The target was Sigma-70 region 2 from Actinomycetes.

Target sequence: MGDLDEAASVFTGVRPRLFGIAYRMLGSASEADGLLQDVWLRWQATDRSVVDNPGAFLATTTTRLAIDELRSARARRETYVGPWLRSRSTPARTRSWVPSAGRRWNSRS

Starting nanobody, numbered sequentially along the chain: QVQLVESGGALVQPGGSLRLSCAASGFTLRDYIVRWYRQAPGKEREWVAGMDSRSGATSYEDSVKGRFTISRDDARNTVYLQMNSLKPEDTAVYYCNVLGRGRYWGQGTQVTVSS

Backbone model:
Amino acid sequence: MGDLDEAASVFTGVRPRLFGIAYRMLGSASEADGLLQDVWLRWQATDRSVVDNPGAFLATTTTRLAIDELRSARARRETYVGPWLRSRSTPARTRSWVPSAGRRWNSRS
Amino acid sequence: QVQLVESGGALVQPGGSLRLSCAASGFTLRDYIVRWYRQAPGKEREWVAGMDSRSGATSYEDSVKGRFTISRDDARNTVYLQMNSLKPEDTAVYYCNVLGRGRYWGQGTQVTVSS
């Protein structure tokens, strides 16, 4: 009981590190925030009992999903557009989003 | 050509409901994480909800949890956002995108909640 609460706690504890990875790869705070929510969705689905180093696992997952974002058919076949077309504003560092609300499929409500 | 088109936005009264659609063409949604964002005038675009189509996992921004539900219809290659108990602060242009194609934003669909 509380598997998702513990998962959220672990995720929140490494979130600044993950944000740094995503921001360096994507060049946009808004895109990095979105990617971190994708990482959270994947972390919810992970058999965490076999993850020895959650920080390393999450850092690897963040890098992999960022690569996937950059590999899109549009991004890979067309010129890289650059950050000036993705984000219009200087966003806050990280949003106050917290993963505690996103249980596995709480949308069943 | 690869495209995501949002639709379903309207003017509704507080407490009302709307269902937004995000229809994909040129690729199959079931292989992607799908996300809904919204942007109110003068504000930054903010994440609202997401769905990992492979695992079925979903997540919601705190202010919409319990009121909004994301779902998918694979046969129509479409993702929905069911919005219930709408409030004036939900007024915004709503956008969908997917991981890996989230660098382009469509025109979105306008939701206005007003008396």

Structures and outcomes alike were computed by a prediction model, not measured in an assay.

## Variant 1: R35F+G56V

The thing to know about R35F+G56V is that it was predicted to weaken the interaction greatly. R35, in CDR1, had formed salt bridges with target D38 and E69, while G56, in CDR2, only grazed the target. No reliable pose emerged. Phenylalanine cannot pair with carboxylates, a plausible cause, though the valine may have contributed.

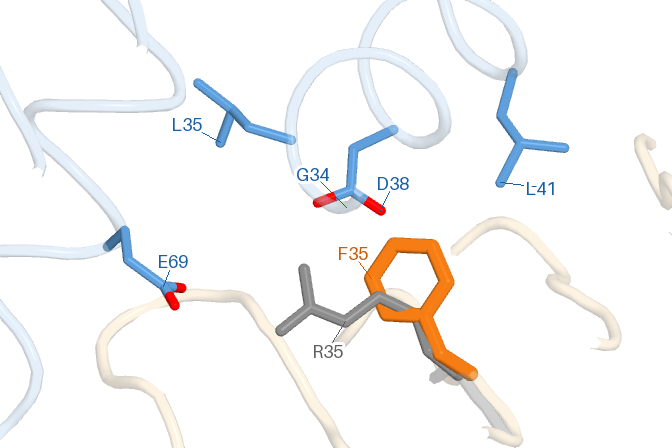
R35F laid onto the earlier pose near target D38 and E69, with the old side chain gray, the new one orange and target residues blue. Only one of the repeated predictions is pictured each time, with dashes for its possible hydrogen bonds; the text goes by what most predictions agree on, which may be fewer bonds.

## Variant 2: R101Y

Predicted binding of the R101Y variant showed a gain over the starting design. In CDR3, R101 had scarcely reached target E69 and S72, whereas tyrosine packed against target R76. An aromatic ring can lie along an arginine without repelling it, which probably helped. The pose shifted, adding contacts from binder T58, R103 and Y104. This became the running best.

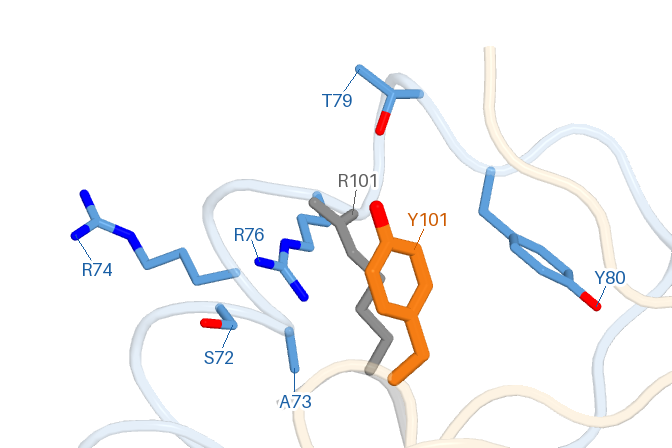
R101Y near target S72, R76 and Y80.

## Variant 3: G50Q+Y101D

G50Q+Y101D was likely a major setback. G50, in CDR2, had brushed target L41, and Y101 had rested on target R76. Aspartate could in principle pair with that arginine, but the complex could not be modelled with confidence. Either the lost ring or crowding by glutamine could have been responsible.

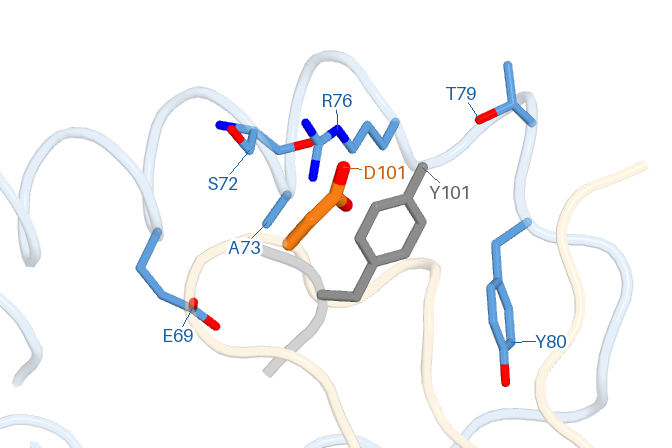
Y101D laid onto the earlier pose near target E69 and R76.

## Variant 4: I33L+R103N

I33L+R103N sharply weakened the predicted interaction. I33, in CDR1, had packed against target D38 and R42. R103, in CDR3, had formed a salt bridge with target E31 and a hydrogen bond to the target's L26 backbone. No dependable pose remained. Short, neutral asparagine seemed the likelier cause, although leucine also changed the packing shape.

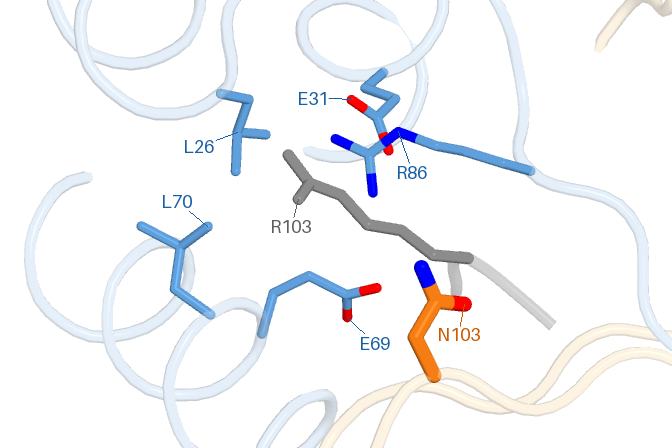
R103N laid onto the earlier pose near target L26 and E31.

## Variant 5: R103G

For R103G, the computed result was a large loss relative to the running best. Glycine gave up the contacts with target E31 and L26 and only skimmed target E69. The pose moved, and binder Y104 left target Y80. This single substitution showed the arginine's value, presumably its reach and charge, despite the like-charged target R86 nearby.

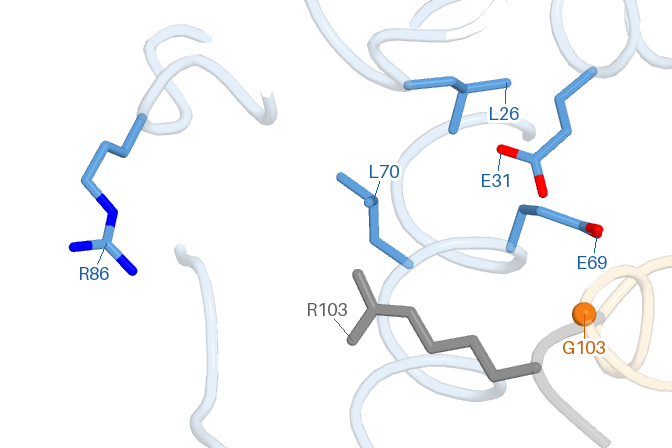
R103G near target L26, E31 and E69.

## Variant 6: G100A+Y101F

G100A+Y101F was expected to be a severe setback. The backbone of G100, in CDR3, had hydrogen-bonded to target E69; alanine made no lasting contact. F101 left target R76 and merely grazed S72. Despite new packing elsewhere, the shifted binder also lost G102's hydrogen bond to target E69 and D52's salt bridge with target R42. Adding a methyl or removing a hydroxyl may have unseated the loop.

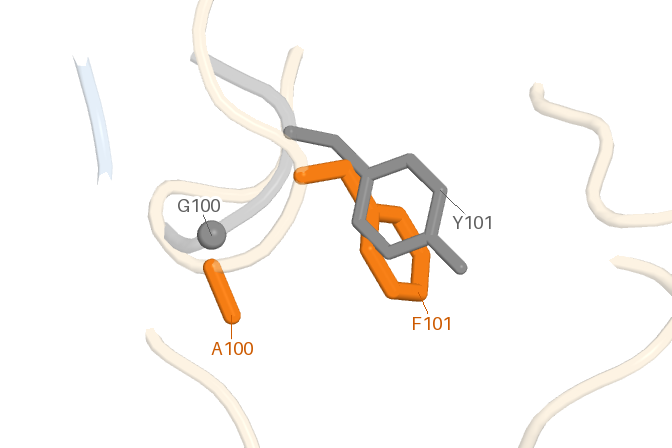
G100A+Y101F, with the old binder laid onto the new pose.

## Variant 7: R103N+Y104M

The main point about R103N+Y104M is that it weakened the modelled interaction greatly. R103 had held target E31 and L26, and its CDR3 neighbour Y104 had packed against target Y80 and W84. With both the charge and the ring gone, no credible pose was found. Losing the arginine may have been enough.

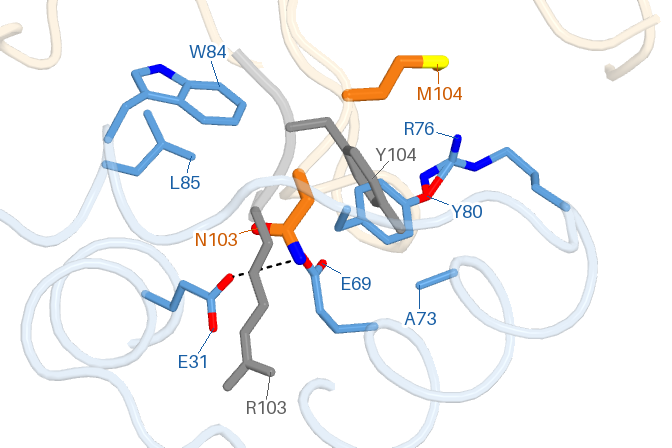
R103N+Y104M near target E31, Y80 and W84.

## Variant 8: T58E+Y101M

Predicted binding of T58E+Y101M fell below the running best. In CDR2, T58's backbone hydrogen bond to target Q44 gave way to glancing contact with L41 and Q44. M101 only brushed target S72 and R76, suggesting that a flexible chain replaced the flat ring poorly, though the two effects were not separated.

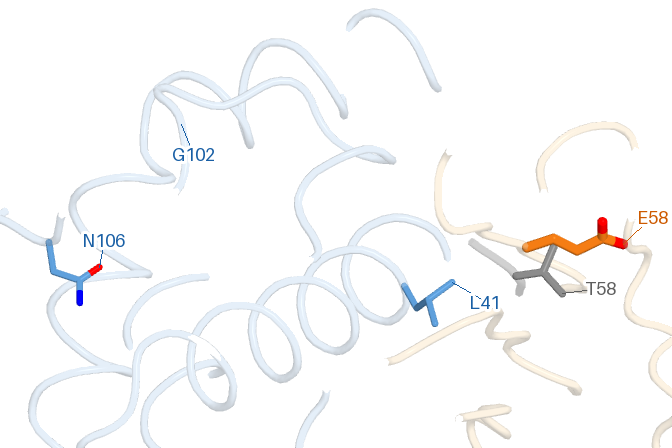
T58E near target L41.

## Variant 9: G50E+Y101P

G50E+Y101P was likely a large step backward. Glutamate put bulk and charge where glycine had lain close to target L41. Proline removed the ring that had met target R76 and would have constrained the CDR3 backbone. Either could explain the absence of a trustworthy pose.

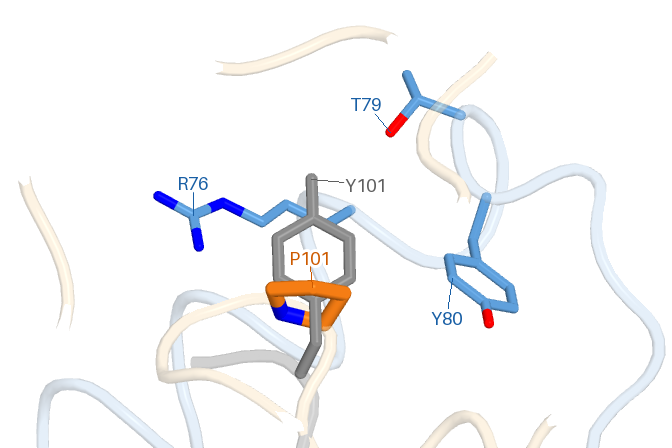
Y101P laid onto the earlier pose near target R76 and Y80.

## Variant 10: G50S+L99K

G50S+L99K was predicted to weaken the interaction severely. L99, in CDR3, had packed against target L65 and E69, and the variant had no reliable pose. Lysine might suit the nearby acids but would cover L65 poorly. Even serine may have been too large at binder position 50.

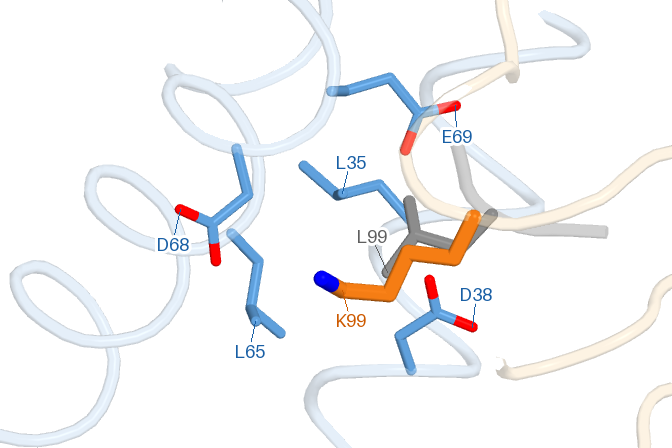
L99K near target D38, L65 and E69.

## Variant 11: S59Q+Y101F

For S59Q+Y101F, computed binding showed a loss against the running best. In CDR2, serine's light contacts became a glutamine hydrogen bond to target Q37 and packing on W40 and L41. However, F101 had no stable contact, and the shifted pose lost binder G102's bond to target E69 and binder R103's to target L26. The CDR3 losses apparently outweighed the gains.

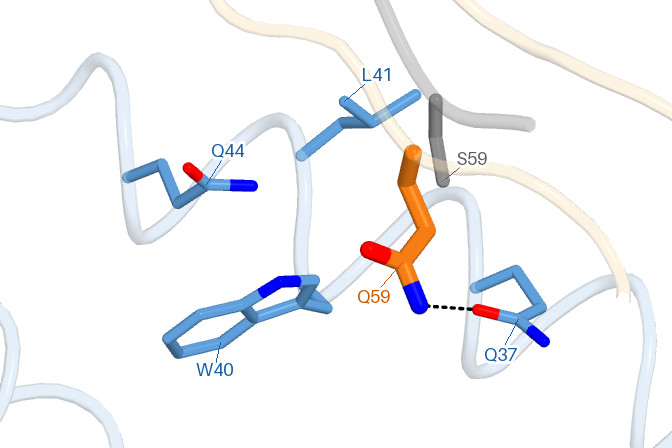
S59Q near target Q37, W40 and L41.

## Variant 12: G50I+G100N

G50I+G100N was a major predicted setback. It replaced two glycines, one beside target L41 and the other bonded through its backbone to target E69. No convincing pose resulted. Glycine permits close approach and unusual backbone angles, and either site may have needed that freedom.

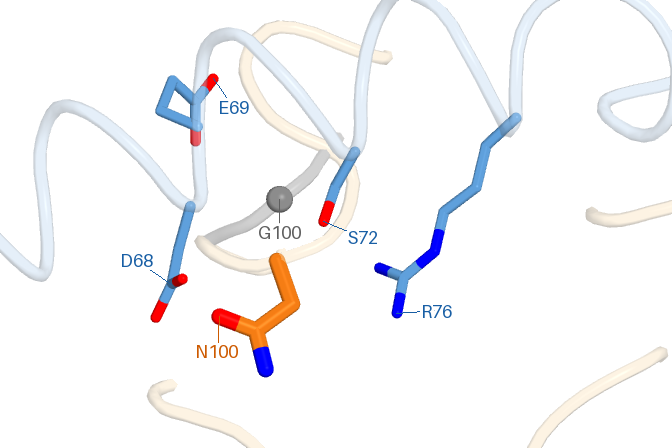
G100N laid onto the earlier pose near target E69 and S72.

## Variant 13: Y32R+A57I

What matters about Y32R+A57I is that it strengthened the predicted interaction. In CDR1, Y32 had grazed target R76, and arginine made no persistent contact. In CDR2, isoleucine extended alanine's packing on target Q44 to A45. That added nonpolar surface may have helped, though neither substitution was tested alone. The pose shifted, losing binder T58's bond to target Q44 and binder Y104's packing on target Y80. The pair joined R101Y in the running best.

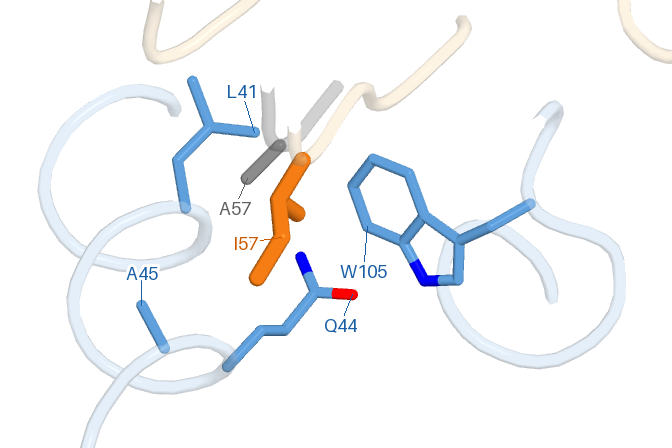
A57I near target Q44 and A45.

## Variant 14: L99I+Y104R

Modelled binding of L99I+Y104R showed a large loss relative to the running best. I99 kept target L65 but exchanged E69 for D38. Y104 had been packing on target R76, which the like-charged arginine hardly touched. The displaced binder lost G100's bond to target E69 and D52's salt bridge with target R42. Altered branching, repulsion or both may have moved it.

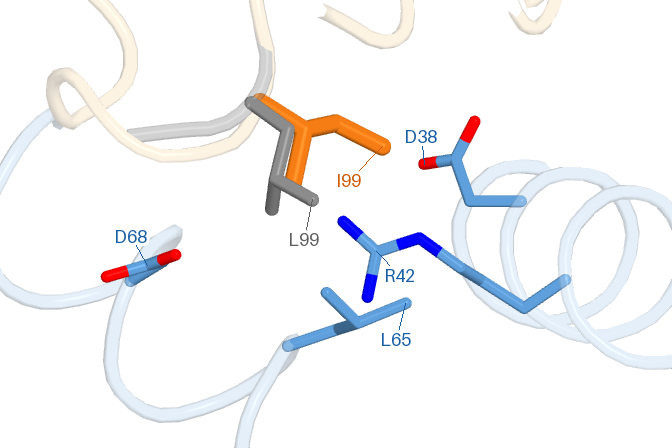
L99I near target D38 and L65, with the old binder laid onto the new pose.

## Variant 15: G50K+G100N

G50K+G100N was likely a severe setback. G100's backbone had been hydrogen-bonding to target E69 and S72, and G50 still lay beside target L41. Again the model found no dependable pose, consistent with too little room at one or both sites.

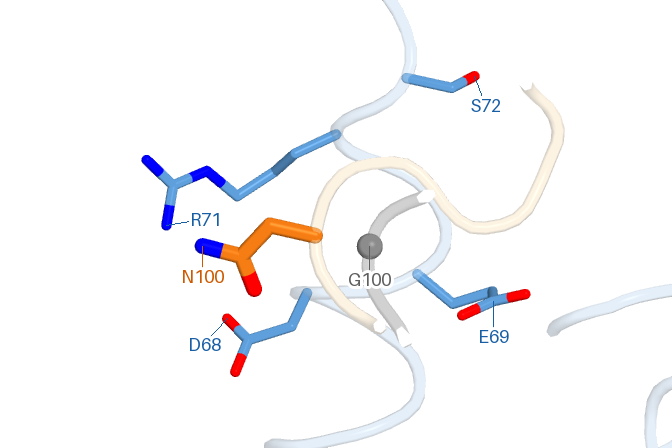
G100N near target E69 and S72.

## Variant 16: I33R+R35N

I33R+R35N greatly weakened the computed interaction. It placed a positive charge where I33 had packed on target D38 and R42, and removed the one that paired with target D38 and E69. No reliable pose formed. Arginine at position 33 apparently could not stand in for R35, and may have repelled target R42.

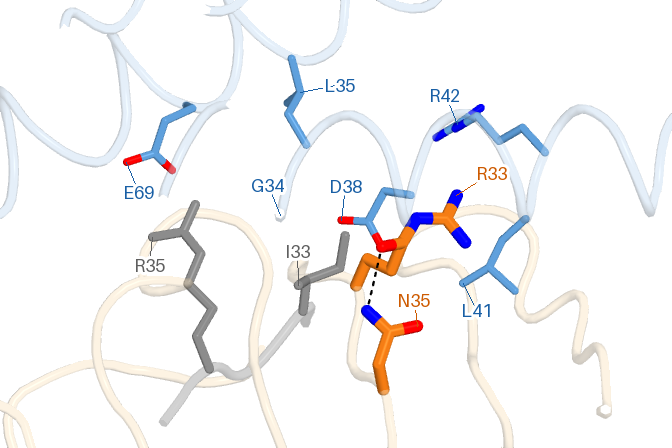
I33R+R35N near target D38, R42 and E69.

## Variant 17: S53G+I57V

For S53G+I57V, predicted binding showed a gain over the running best. Neither serine nor glycine at CDR2 position 53 held a steady contact, and valine kept isoleucine's packing on target Q44 and A45. As the pose shifted, binder R54 packed against target R42 and binder S59 hydrogen-bonded to target W40. The smaller residues may have let the loop settle better, and both were kept.

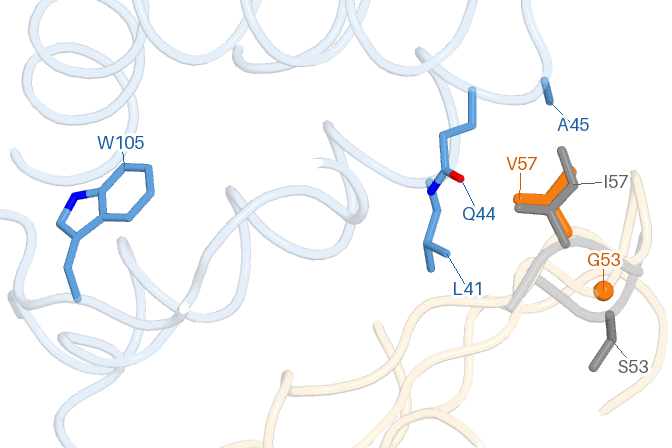
S53G+I57V near target Q44 and A45.

## What the target wants from a binder

The best design overall carried Y32R+S53G+A57V+R101Y. It had a confidently modelled interface and was predicted to bind far better than the start.

Final sequence: QVQLVESGGALVQPGGSLRLSCAASGFTLRDRIVRWYRQAPGKEREWVAGMDGRSGVTSYEDSVKGRFTISRDDARNTVYLQMNSLKPEDTAVYYCNVLGYGRYWGQGTQVTVSS

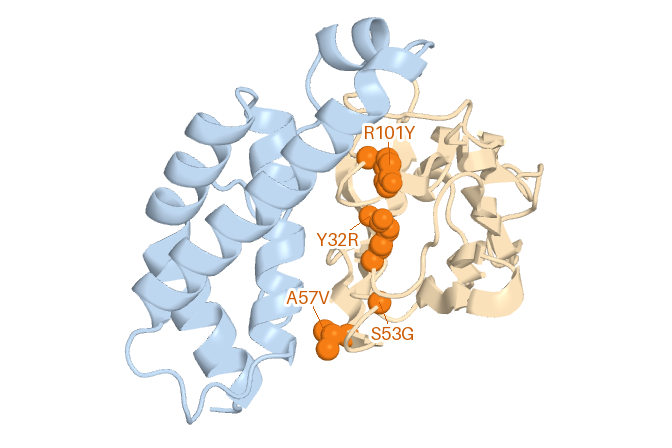
The final complex, with the target pale blue, the binder pale orange and the changed side chains as orange spheres.

The predictions favored long, positive side chains facing the target's acids: binder R35 against D38 and E69, and binder R103 against E31. They favored tyrosine at binder position 101, lying against target R76, with the backbones of the flanking glycines bonded to target E69. Only positions 101 and 103 were tested singly, so the other preferences are less certain.

Around that core, the favored design had nonpolar packing from binder I33, W47 and L99, and a modest branched side chain at position 57 against target Q44 and A45. Binder D52 paired with target R42, and binder S59 bonded to target W40.

The predictions argued against removing either key arginine, replacing Y101 even with phenylalanine, or adding side chains at binder G50 or G100. New contacts elsewhere did not make up for loosening CDR3's hold on the target.